Client: The target is a DUF4440 domain-containing protein from Candidatus Pelagibacterales: MSILEKLNKAIMEKDGAAAGELVHDDYKMFSHLKGEYVHMGKAGMVEAVSKGMMSPAKYRILFENDEIGFDHAYVTYQDGNTEALMCCWKFKDGKIIEVETGATKIPK

The starting nanobody, numbered sequentially along the chain, is: QVQLVETGGGLVQPGGSLRLSCTASGFTVDLAYMTWYRQAPGKQRELVAVIMVVPSTTNYTDSVRGRFTISRDNTKNMVYLQMNSLKPEDTAVYYCNVLGDSSWGQGTQVTVSS

Structure prediction before any mutation:
Amino acid sequence: MSILEKLNKAIMEKDGAAAGELVHDDYKMFSHLKGEYVHMGKAGMVEAVSKGMMSPAKYRILFENDEIGFDHAYVTYQDGNTEALMCCWKFKDGKIIEVETGATKIPK
Amino acid sequence: QVQLVETGGGLVQPGGSLRLSCTASGFTVDLAYMTWYRQAPGKQRELVAVIMVVPSTTNYTDSVRGRFTISRDNTKNMVYLQMNSLKPEDTAVYYCNVLGDSSWGQGTQVTVSS
């Protein structure tokens, strides 16, 4: 399984520990909408996964190599809102070191 | 330097309402996954609510869903927790934080008692 396949599995299973093993200690999130880095590191990502804050559906990898990956999913959040989410992931030393996220809100 | 200060706690009767405030400095709340946690005596601290950046949406633990509302005011760099229909089991010290951060402020005490 690729790193993005393992990550999606961890998210679906709410396995924060498994997600944490895939993520570099210097992990950063860049907001496409805000054009800035979000104040959220590895510990925040692990907690979000453990708490089941996201439920991905129809997951697909658009592209992945050793340096960069692109994926897409329809993500439902605990409040019932759903977005079409495309992410750009960067890898370092076989771990996720950065994500940039872009999303389109799906009307209810 | 990141600082978070919680205010707005107090004593309230069952069915009452309170609004908690969190004043942030050293970062903008618009660029952080902001949370409210609570800790009752003898219990572990638990996540109550989160307001996300990506997407800009909110999540709640089941016991408060429909009663509590997290929000933010980016111009004042503040986060709020509106607590309605309060119950005795909501009694706790409430903490504001960034998701995943292990540094905790003093919190603000909420006591729901008749």
């Amino acid at each position: 399984m690729s790193i993005l396949e393992k990550l999606n599995k961890a998210i679906m299973e709410k396995d924060g520990a498994a997600a944490g093993e895939l993520v570099h200690d210097d992990y950063k999130m860049f907001s496409h909408l805000k054009g800035e880095y979000v104040h959220m590191g590895k510990a925040g990502m692990v907690e979000a996964v453990s708490k089941g804050m996201m439920s991905p559906a129809k997951y697909r990898i658009l592209f992945e190599n050793d340096e960069i990956g692109f994926d897409h999913a329809y993500v439902t959040y605990q409040d019932g809102n759903t977005e079409a989410l495309m992410c750009c992931w960067k890898f370092k030393d076989g771990k996720i070191i950065e994500v940039e996220t872009g999303a389109t809100k799906i009307p209810k | 330097q990141v600082q978070l200060v919680e205010t707005g706690g107090g004593l309230v009767q069952p069915g009452g309402s309170l609004r908690l405030s969190c004043t942030a400095s050293g970062f903008t709340v618009d660029l952080a996954y902001m949370t409210w946690y609570r800790q009752a005596p003898g219990k572990q601290r638990e996540l109550v609510a989160v307001i996300m950046v990506v997407p800009s949406t909110t999540n709640y633990t089941d016991s408060v869903r429909g009663r509590f509302t997290i929000s933010r005011d980016n111009t004042k760099n503040m986060v709020y927790l509106q607590m309605n229909s309060l119950k005795p089991e909501d009694t706790a010290v409430y903490y504001c934080n960034v998701l995943g951060d292990s540094s905790w402020g003093q919190g603000t005490q909420v006591t729901v008692s008749s």

Consultant: Every structure and binding outcome here is a prediction from a modeled interface, not a measurement.

Client: What does L99Y do? The binder's Leu99, in CDR3, rests against the target's Gly44, Glu47, Ala48 and Met53.

Consultant: It is predicted to be strongly deleterious, and no reliable binding pose emerges. The target's glycine and alanine form a flat patch on a helix, where leucine may fit closely while tyrosine is too bulky.

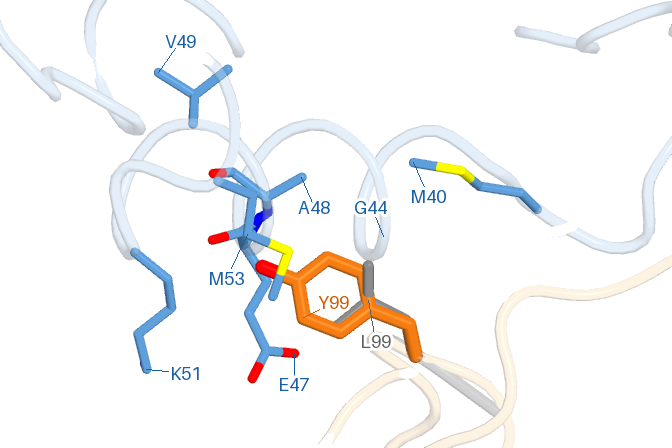
L99Y overlaid on the parent's pose near the target's Gly44, Glu47, Ala48 and Met53, with the old side chain gray, the new one orange and target residues blue. These views use one predicted model apiece and draw its polar contacts as dashes; a bond that most other predictions lack is treated as absent in the text.

Client: And A32L with L99N? The binder's Ala32, in CDR1, only grazes the target's Val38 and His39.

Consultant: The calculation heavily disfavors the pair and finds no convincing complex. Asparagine may suit the largely nonpolar helix patch poorly, or the new leucine may crowd CDR1.

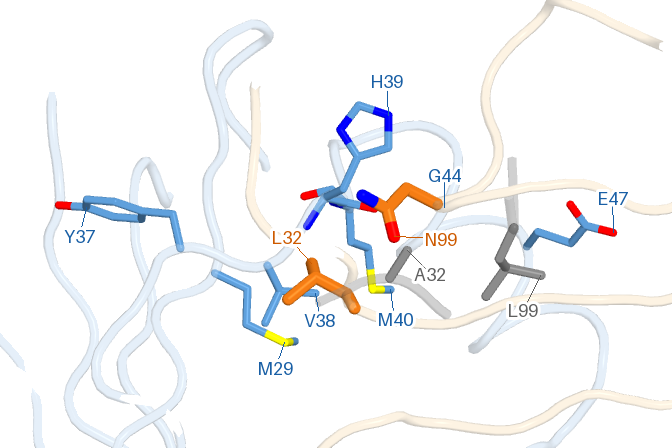
A32L and L99N overlaid on the parent's pose near the target's Val38, His39, Gly44 and Glu47.

Client: Next is L31K with P55K. The binder's Leu31 lies against the target's Lys34 and Glu36 and makes a backbone hydrogen bond with its His39. Pro55, in CDR2, touches the target's Tyr77 and Glu83.

Consultant: Together they are expected to reduce affinity sharply, with no dependable pose. Each lysine has a target glutamate nearby, but charge pairing may not repay the loss of compact, nonpolar packing.

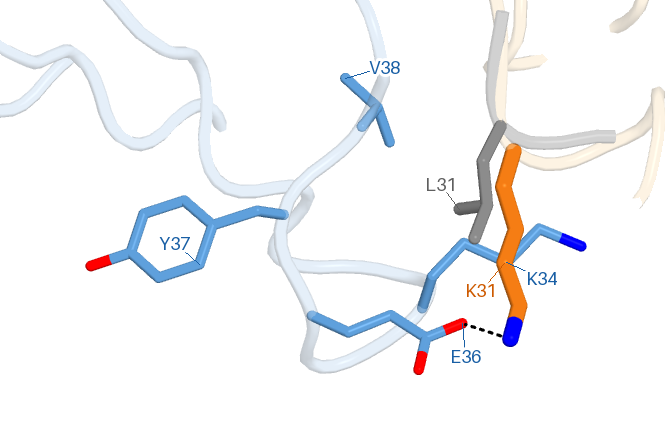
L31K near the target's Lys34, Glu36 and Val38.

Client: What about G100S? The binder's Gly100 hydrogen-bonds through its backbone to the target's Glu47.

Consultant: That is predicted to be harmful. Serine bonds to the target's Glu47 and to the backbone of its Ala43, and touches that alanine, so the contacts do not explain the result. Perhaps CDR3 needs glycine's flexibility.

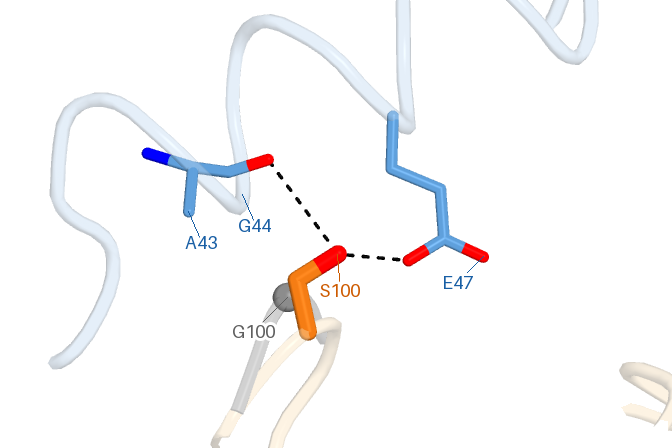
G100S beside the target's Ala43, Gly44 and Glu47.

Client: How does P55V fare, replacing the proline next to the target's Tyr77 and Glu83?

Consultant: It is predicted to be neutral, so the parent sequence stays. Valine still touches the target's Glu83 but leaves its Tyr77, while the binder's Thr58 gains a backbone hydrogen bond to the target's Asp79. Proline itself seems dispensable.

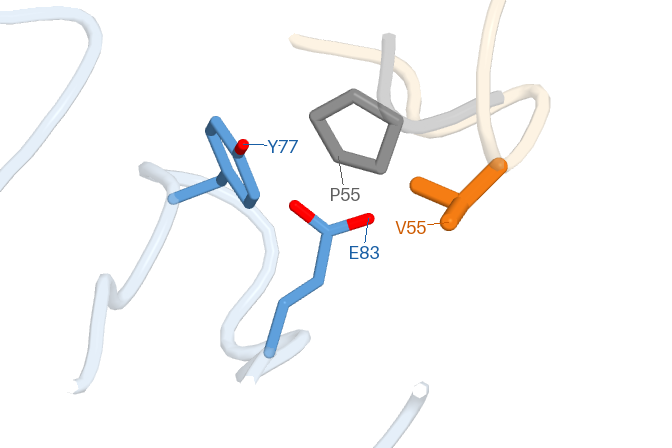
P55V near the target's Tyr77 and Glu83.

Client: Now take P55W at that same proline, plus T28N. The binder's Thr28 has no lasting target contact.

Consultant: This variant is expected to enhance affinity, and both mutations enter the parent sequence. Tryptophan reaches the target's Leu33 and Lys105 and hydrogen-bonds to its Glu83, while the bond from the binder's Thr58 appears again. Asn28 makes no steady contact. A broad ring with an NH donor plausibly suits this mixed nonpolar and acidic site, though the pairing leaves the credit uncertain.

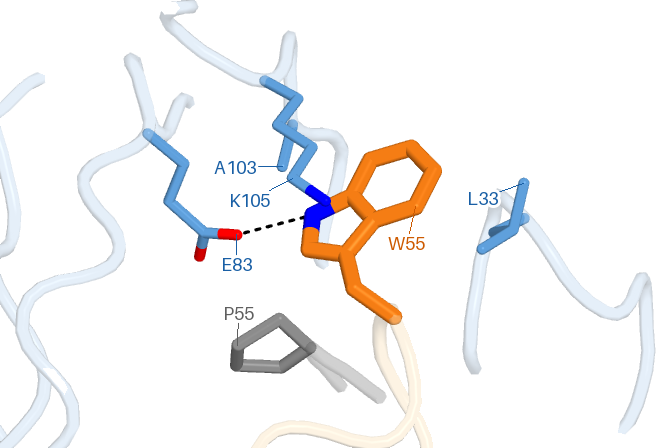
P55W near the target's Leu33, Glu83, Ala103 and Lys105, with the earlier binder overlaid on the new pose.

Client: What of L31F with V98T? The binder's Leu31 sits by the target's Lys34 and Glu36, and Val98, in CDR3, touches the target's His39.

Consultant: They are predicted to be severely damaging, and no credible pose is found. Phenylalanine may overfill the leucine's space, or threonine may put a hydroxyl where a methyl group packs better.

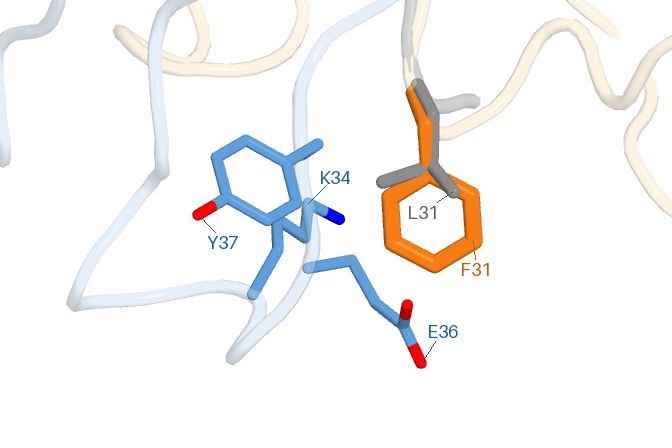
L31F overlaid on the parent's pose near the target's Lys34, Glu36 and Tyr37.

Client: And F27L with Y33H, both in CDR1? The binder's Phe27 meets the target's His39, and Tyr33 meets its Val38 and Met40.

Consultant: The calculation favors this pair, so both are carried forward. Leu27 still touches the target's His39, and His33 keeps its Met40 but leaves its Val38. The binder's Val54 also gains contact with the target's Tyr77. Smaller side chains may let the loops settle better, but neither mutation is isolated.

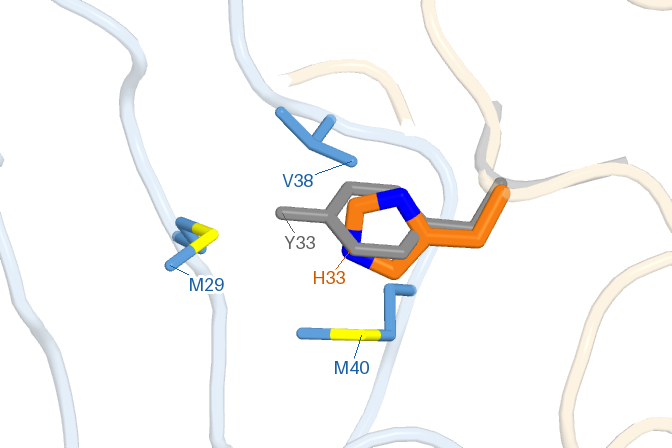
Y33H near the target's Met29, Val38 and Met40.

Client: What happens with G100Y, at the glycine whose backbone bonds to the target's Glu47?

Consultant: It is predicted to be very harmful, leaving no trustworthy pose. Since serine is also disfavored, this position probably needs glycine's backbone freedom or has little room beside the helix.

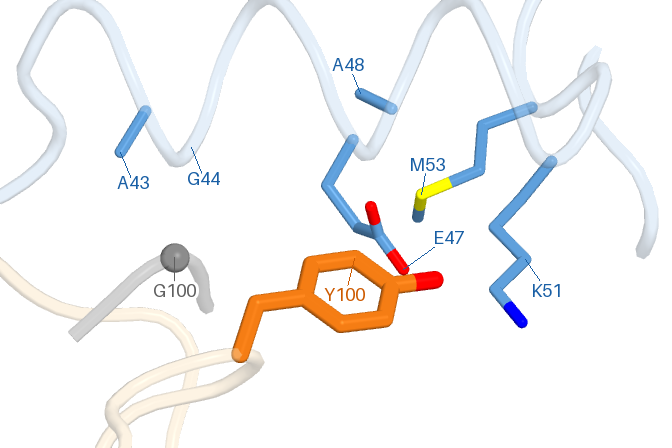
G100Y near the target's Ala43, Gly44, Glu47 and Ala48.

Client: How about L31V, shortening the leucine against the target's Lys34 and Glu36?

Consultant: It is predicted to be tolerated, with no clear gain, and is not kept. Valine trades the target's Lys34 for its Val38, retaining the Glu36 contact and the backbone bond to His39. Elsewhere, the binder's Met52 leaves the target's Met53, and Gly100 loses its hydrogen bond. A modest aliphatic side chain seems sufficient at position 31.

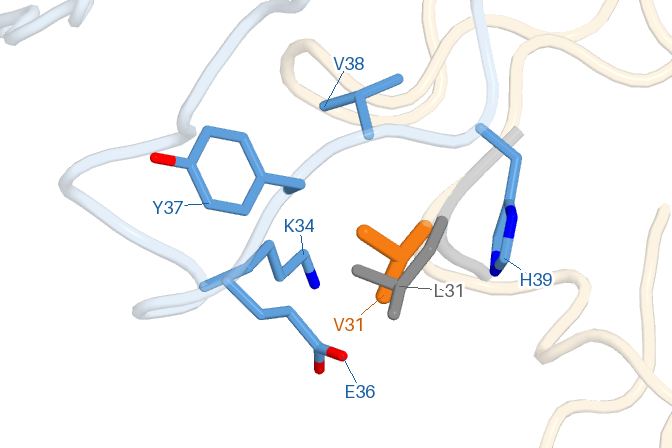
L31V near the target's Lys34, Glu36, Val38 and His39.

Client: Next comes S56A with L99A. The binder's Ser56, in CDR2, has no persistent contact, while Leu99 covers the target's helix patch and Met53.

Consultant: The variant is expected to reduce affinity greatly, and its pose is unresolved. Alanine is probably too short to cover that patch, although an effect of S56A on loop shape cannot be excluded.

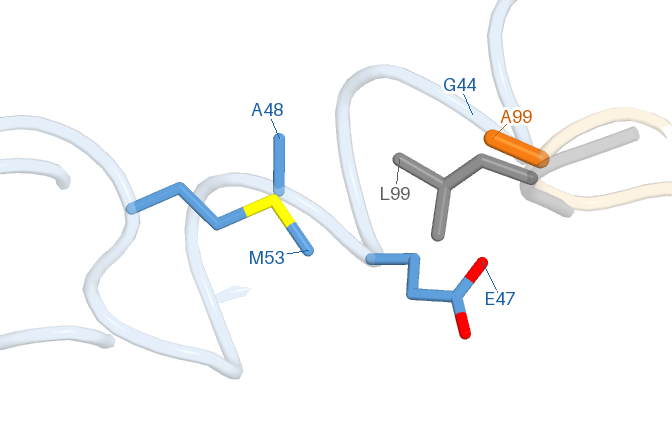
L99A near the target's Gly44, Glu47, Ala48 and Met53.

Client: And L99I at that patch, with A32G? The binder's Ala32 just brushes the target's His39.

Consultant: This is predicted to be deleterious. Isoleucine touches the same target residues as leucine, and glycine still skims the target's His39, so the contacts offer no explanation. Branching nearer the backbone may worsen the fit, or glycine may loosen CDR1.

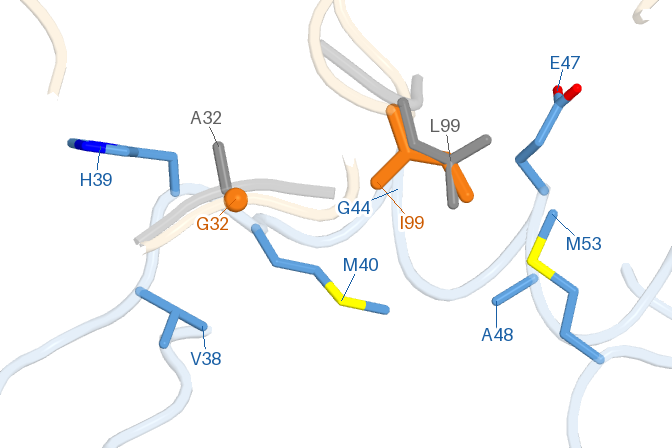
L99I and A32G near the target's His39, Gly44, Glu47, Ala48 and Met53.

Client: What about T57N with L99P, again replacing the leucine on the helix? The binder's Thr57, in CDR2, leans on the target's Tyr77 and hydrogen-bonds to its Asp79.

Consultant: The calculation disfavors them. Proline loses the target's Ala48. Asparagine stays on the target's Tyr77 but bonds to its Asn81 and Glu83 instead of Asp79. The binder's Trp55 switches its bond from the target's Glu83 to the Ala103 backbone, and Val54 leaves the target's Tyr77. Either poorer helix coverage or this CDR2 rearrangement could be responsible.

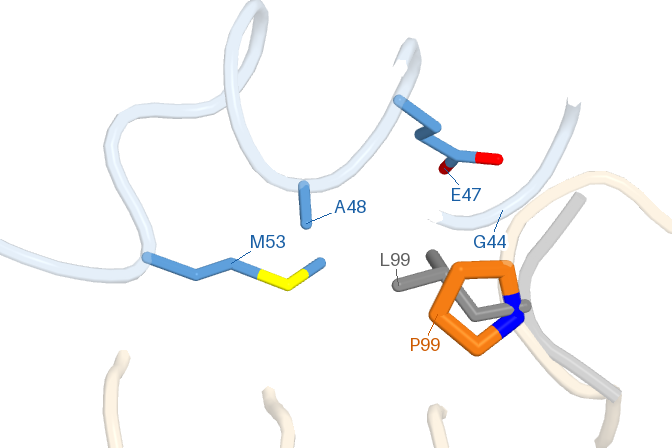
L99P near the target's Gly44, Glu47, Ala48 and Met53.

Client: What does D30N do? The binder's Asp30, in CDR1, forms a salt bridge with the target's Lys34.

Consultant: It is predicted to be harmless but no improvement, so aspartate stays. Asparagine hydrogen-bonds to the same lysine, and the binder's Ala32 settles against the target's His39. A neutral polar partner apparently serves about as well as a charged one.

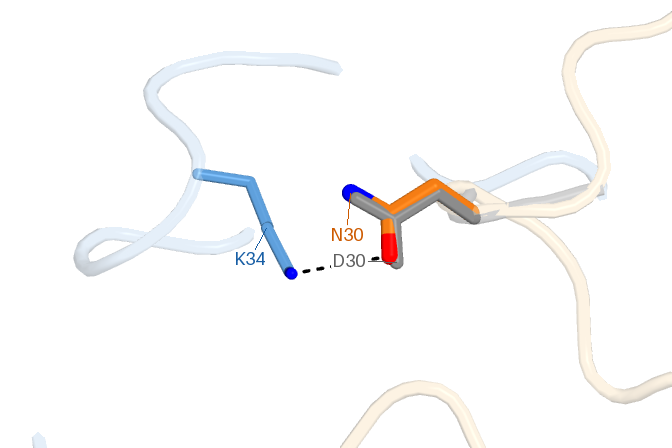
D30N beside the target's Lys34.

Client: And N59H? The binder's Asn59, in CDR2, rests on the target's Gln78.

Consultant: It is predicted to be beneficial and joins the parent sequence. Histidine keeps the target's Gln78 and also reaches its Met53, so the ring probably helps by spanning both loops. The binder's Arg65 bonds to the backbone of that glutamine, and Ala32 packs against the target's His39. These gains seem to outweigh losing the binder's Val54 contact with the target's Tyr77 and the Gly100 hydrogen bond.

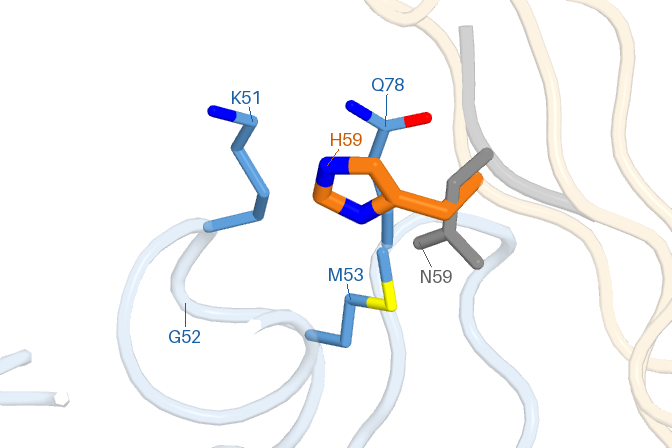
N59H near the target's Lys51, Gly52, Met53 and Gln78.

Client: What about T57Y with H59N? The binder's Thr57 now touches the target's Tyr77 and bonds to its Asp79 and Asn81, while His59 spans its Met53 and Gln78.

Consultant: The pair is predicted to be highly damaging. Asparagine bonds to the target's Gln78 but loses its Met53. Tyrosine touches the target's Tyr77, Asn81 and Lys105 and bonds to its Glu83, giving up threonine's hydrogen bonds. The binder's framework Tyr37 also loses its bond to the target's Glu47. Undoing N59H likely explains part of the drop, and tyrosine's bulk may add to it by shifting the binder.

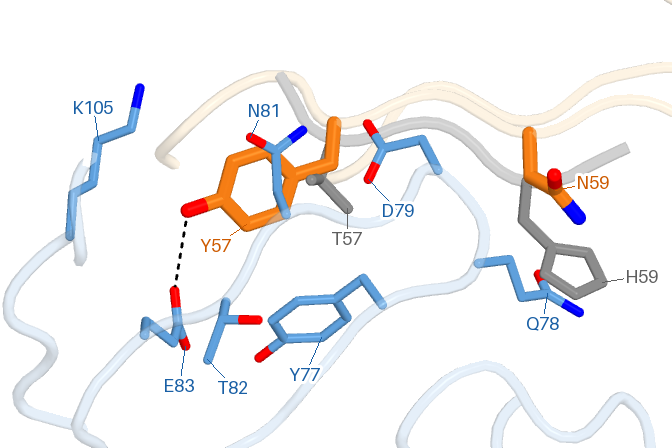
T57Y and H59N near the target's Tyr77, Gln78, Asp79, Asn81, Glu83 and Lys105.

Client: And L27H with M52F? The binder's Leu27 touches the target's His39, and Met52, in CDR2, lies against its Met53 and Tyr77.

Consultant: The calculation strongly disfavors this variant and yields no reliable pose. A rigid ring may not fit where flexible methionine does, or histidine may be too polar at position 27.

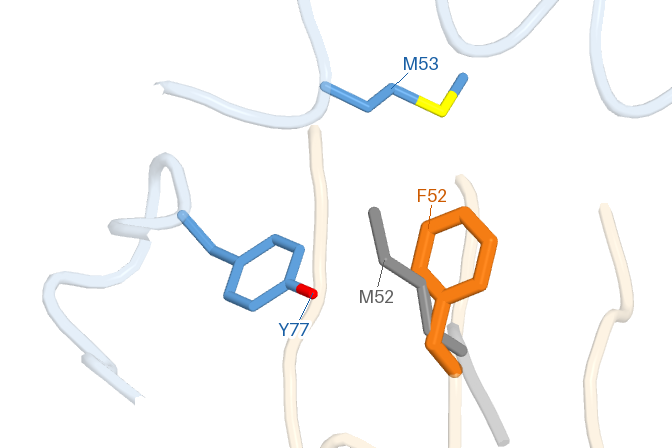
M52F overlaid on the parent's pose near the target's Met53 and Tyr77.

Client: Which design comes out best overall?

Consultant: The one carrying F27L, T28N, Y33H, P55W and N59H. It has a confidently modeled interface and is predicted to bind far better than the start: QVQLVETGGGLVQPGGSLRLSCTASGLNVDLAHMTWYRQAPGKQRELVAVIMVVWSTTHYTDSVRGRFTISRDNTKNMVYLQMNSLKPEDTAVYYCNVLGDSSWGQGTQVTVSS

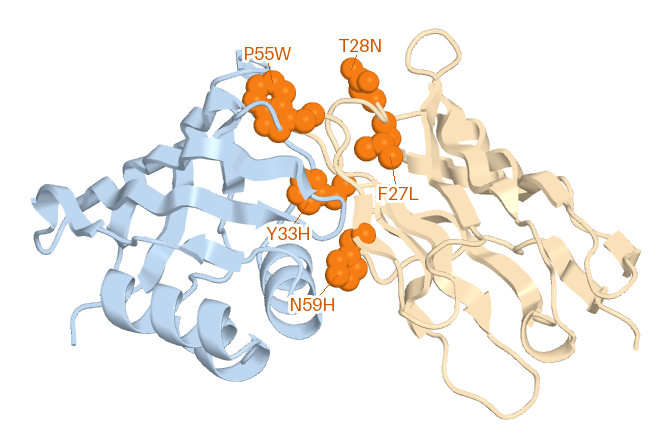
The final complex, with the target pale blue, the binder pale orange and side chains that differ from the start as orange spheres.

Client: So what does this target want from a binder?

Consultant: In CDR3, the predictions favor Leu99 against the target's helix at Gly44, Glu47 and Ala48, followed by Gly100. The binder's framework adds Tyr37 on the target's Glu47 and Leu47 on its Lys51.

In CDR2, they favor Trp55 reaching the target's Leu33, Glu83 and Lys105, and small, polar Thr57 bonding to its Asp79 and Asn81. His59 links the target's Met53 and Gln78, with flexible Met52 against its Met53 and Tyr77.

In CDR1, they favor leucine or valine at position 31, with its backbone bonded to the target's His39, and aspartate or asparagine at 30 facing its Lys34. Leu27 and His33 are favored as a pair, against the target's His39 and Met40.

The clearest things to avoid are tyrosine at binder position 99 and serine or tyrosine at 100. Other replacements of Leu99, lysine or phenylalanine at 31, phenylalanine at 52 and tyrosine at 57 are also disfavored, though only in combination with other mutations. Fit seems to matter more than added contacts, since even a variant that gains hydrogen bonds can be predicted to bind worse.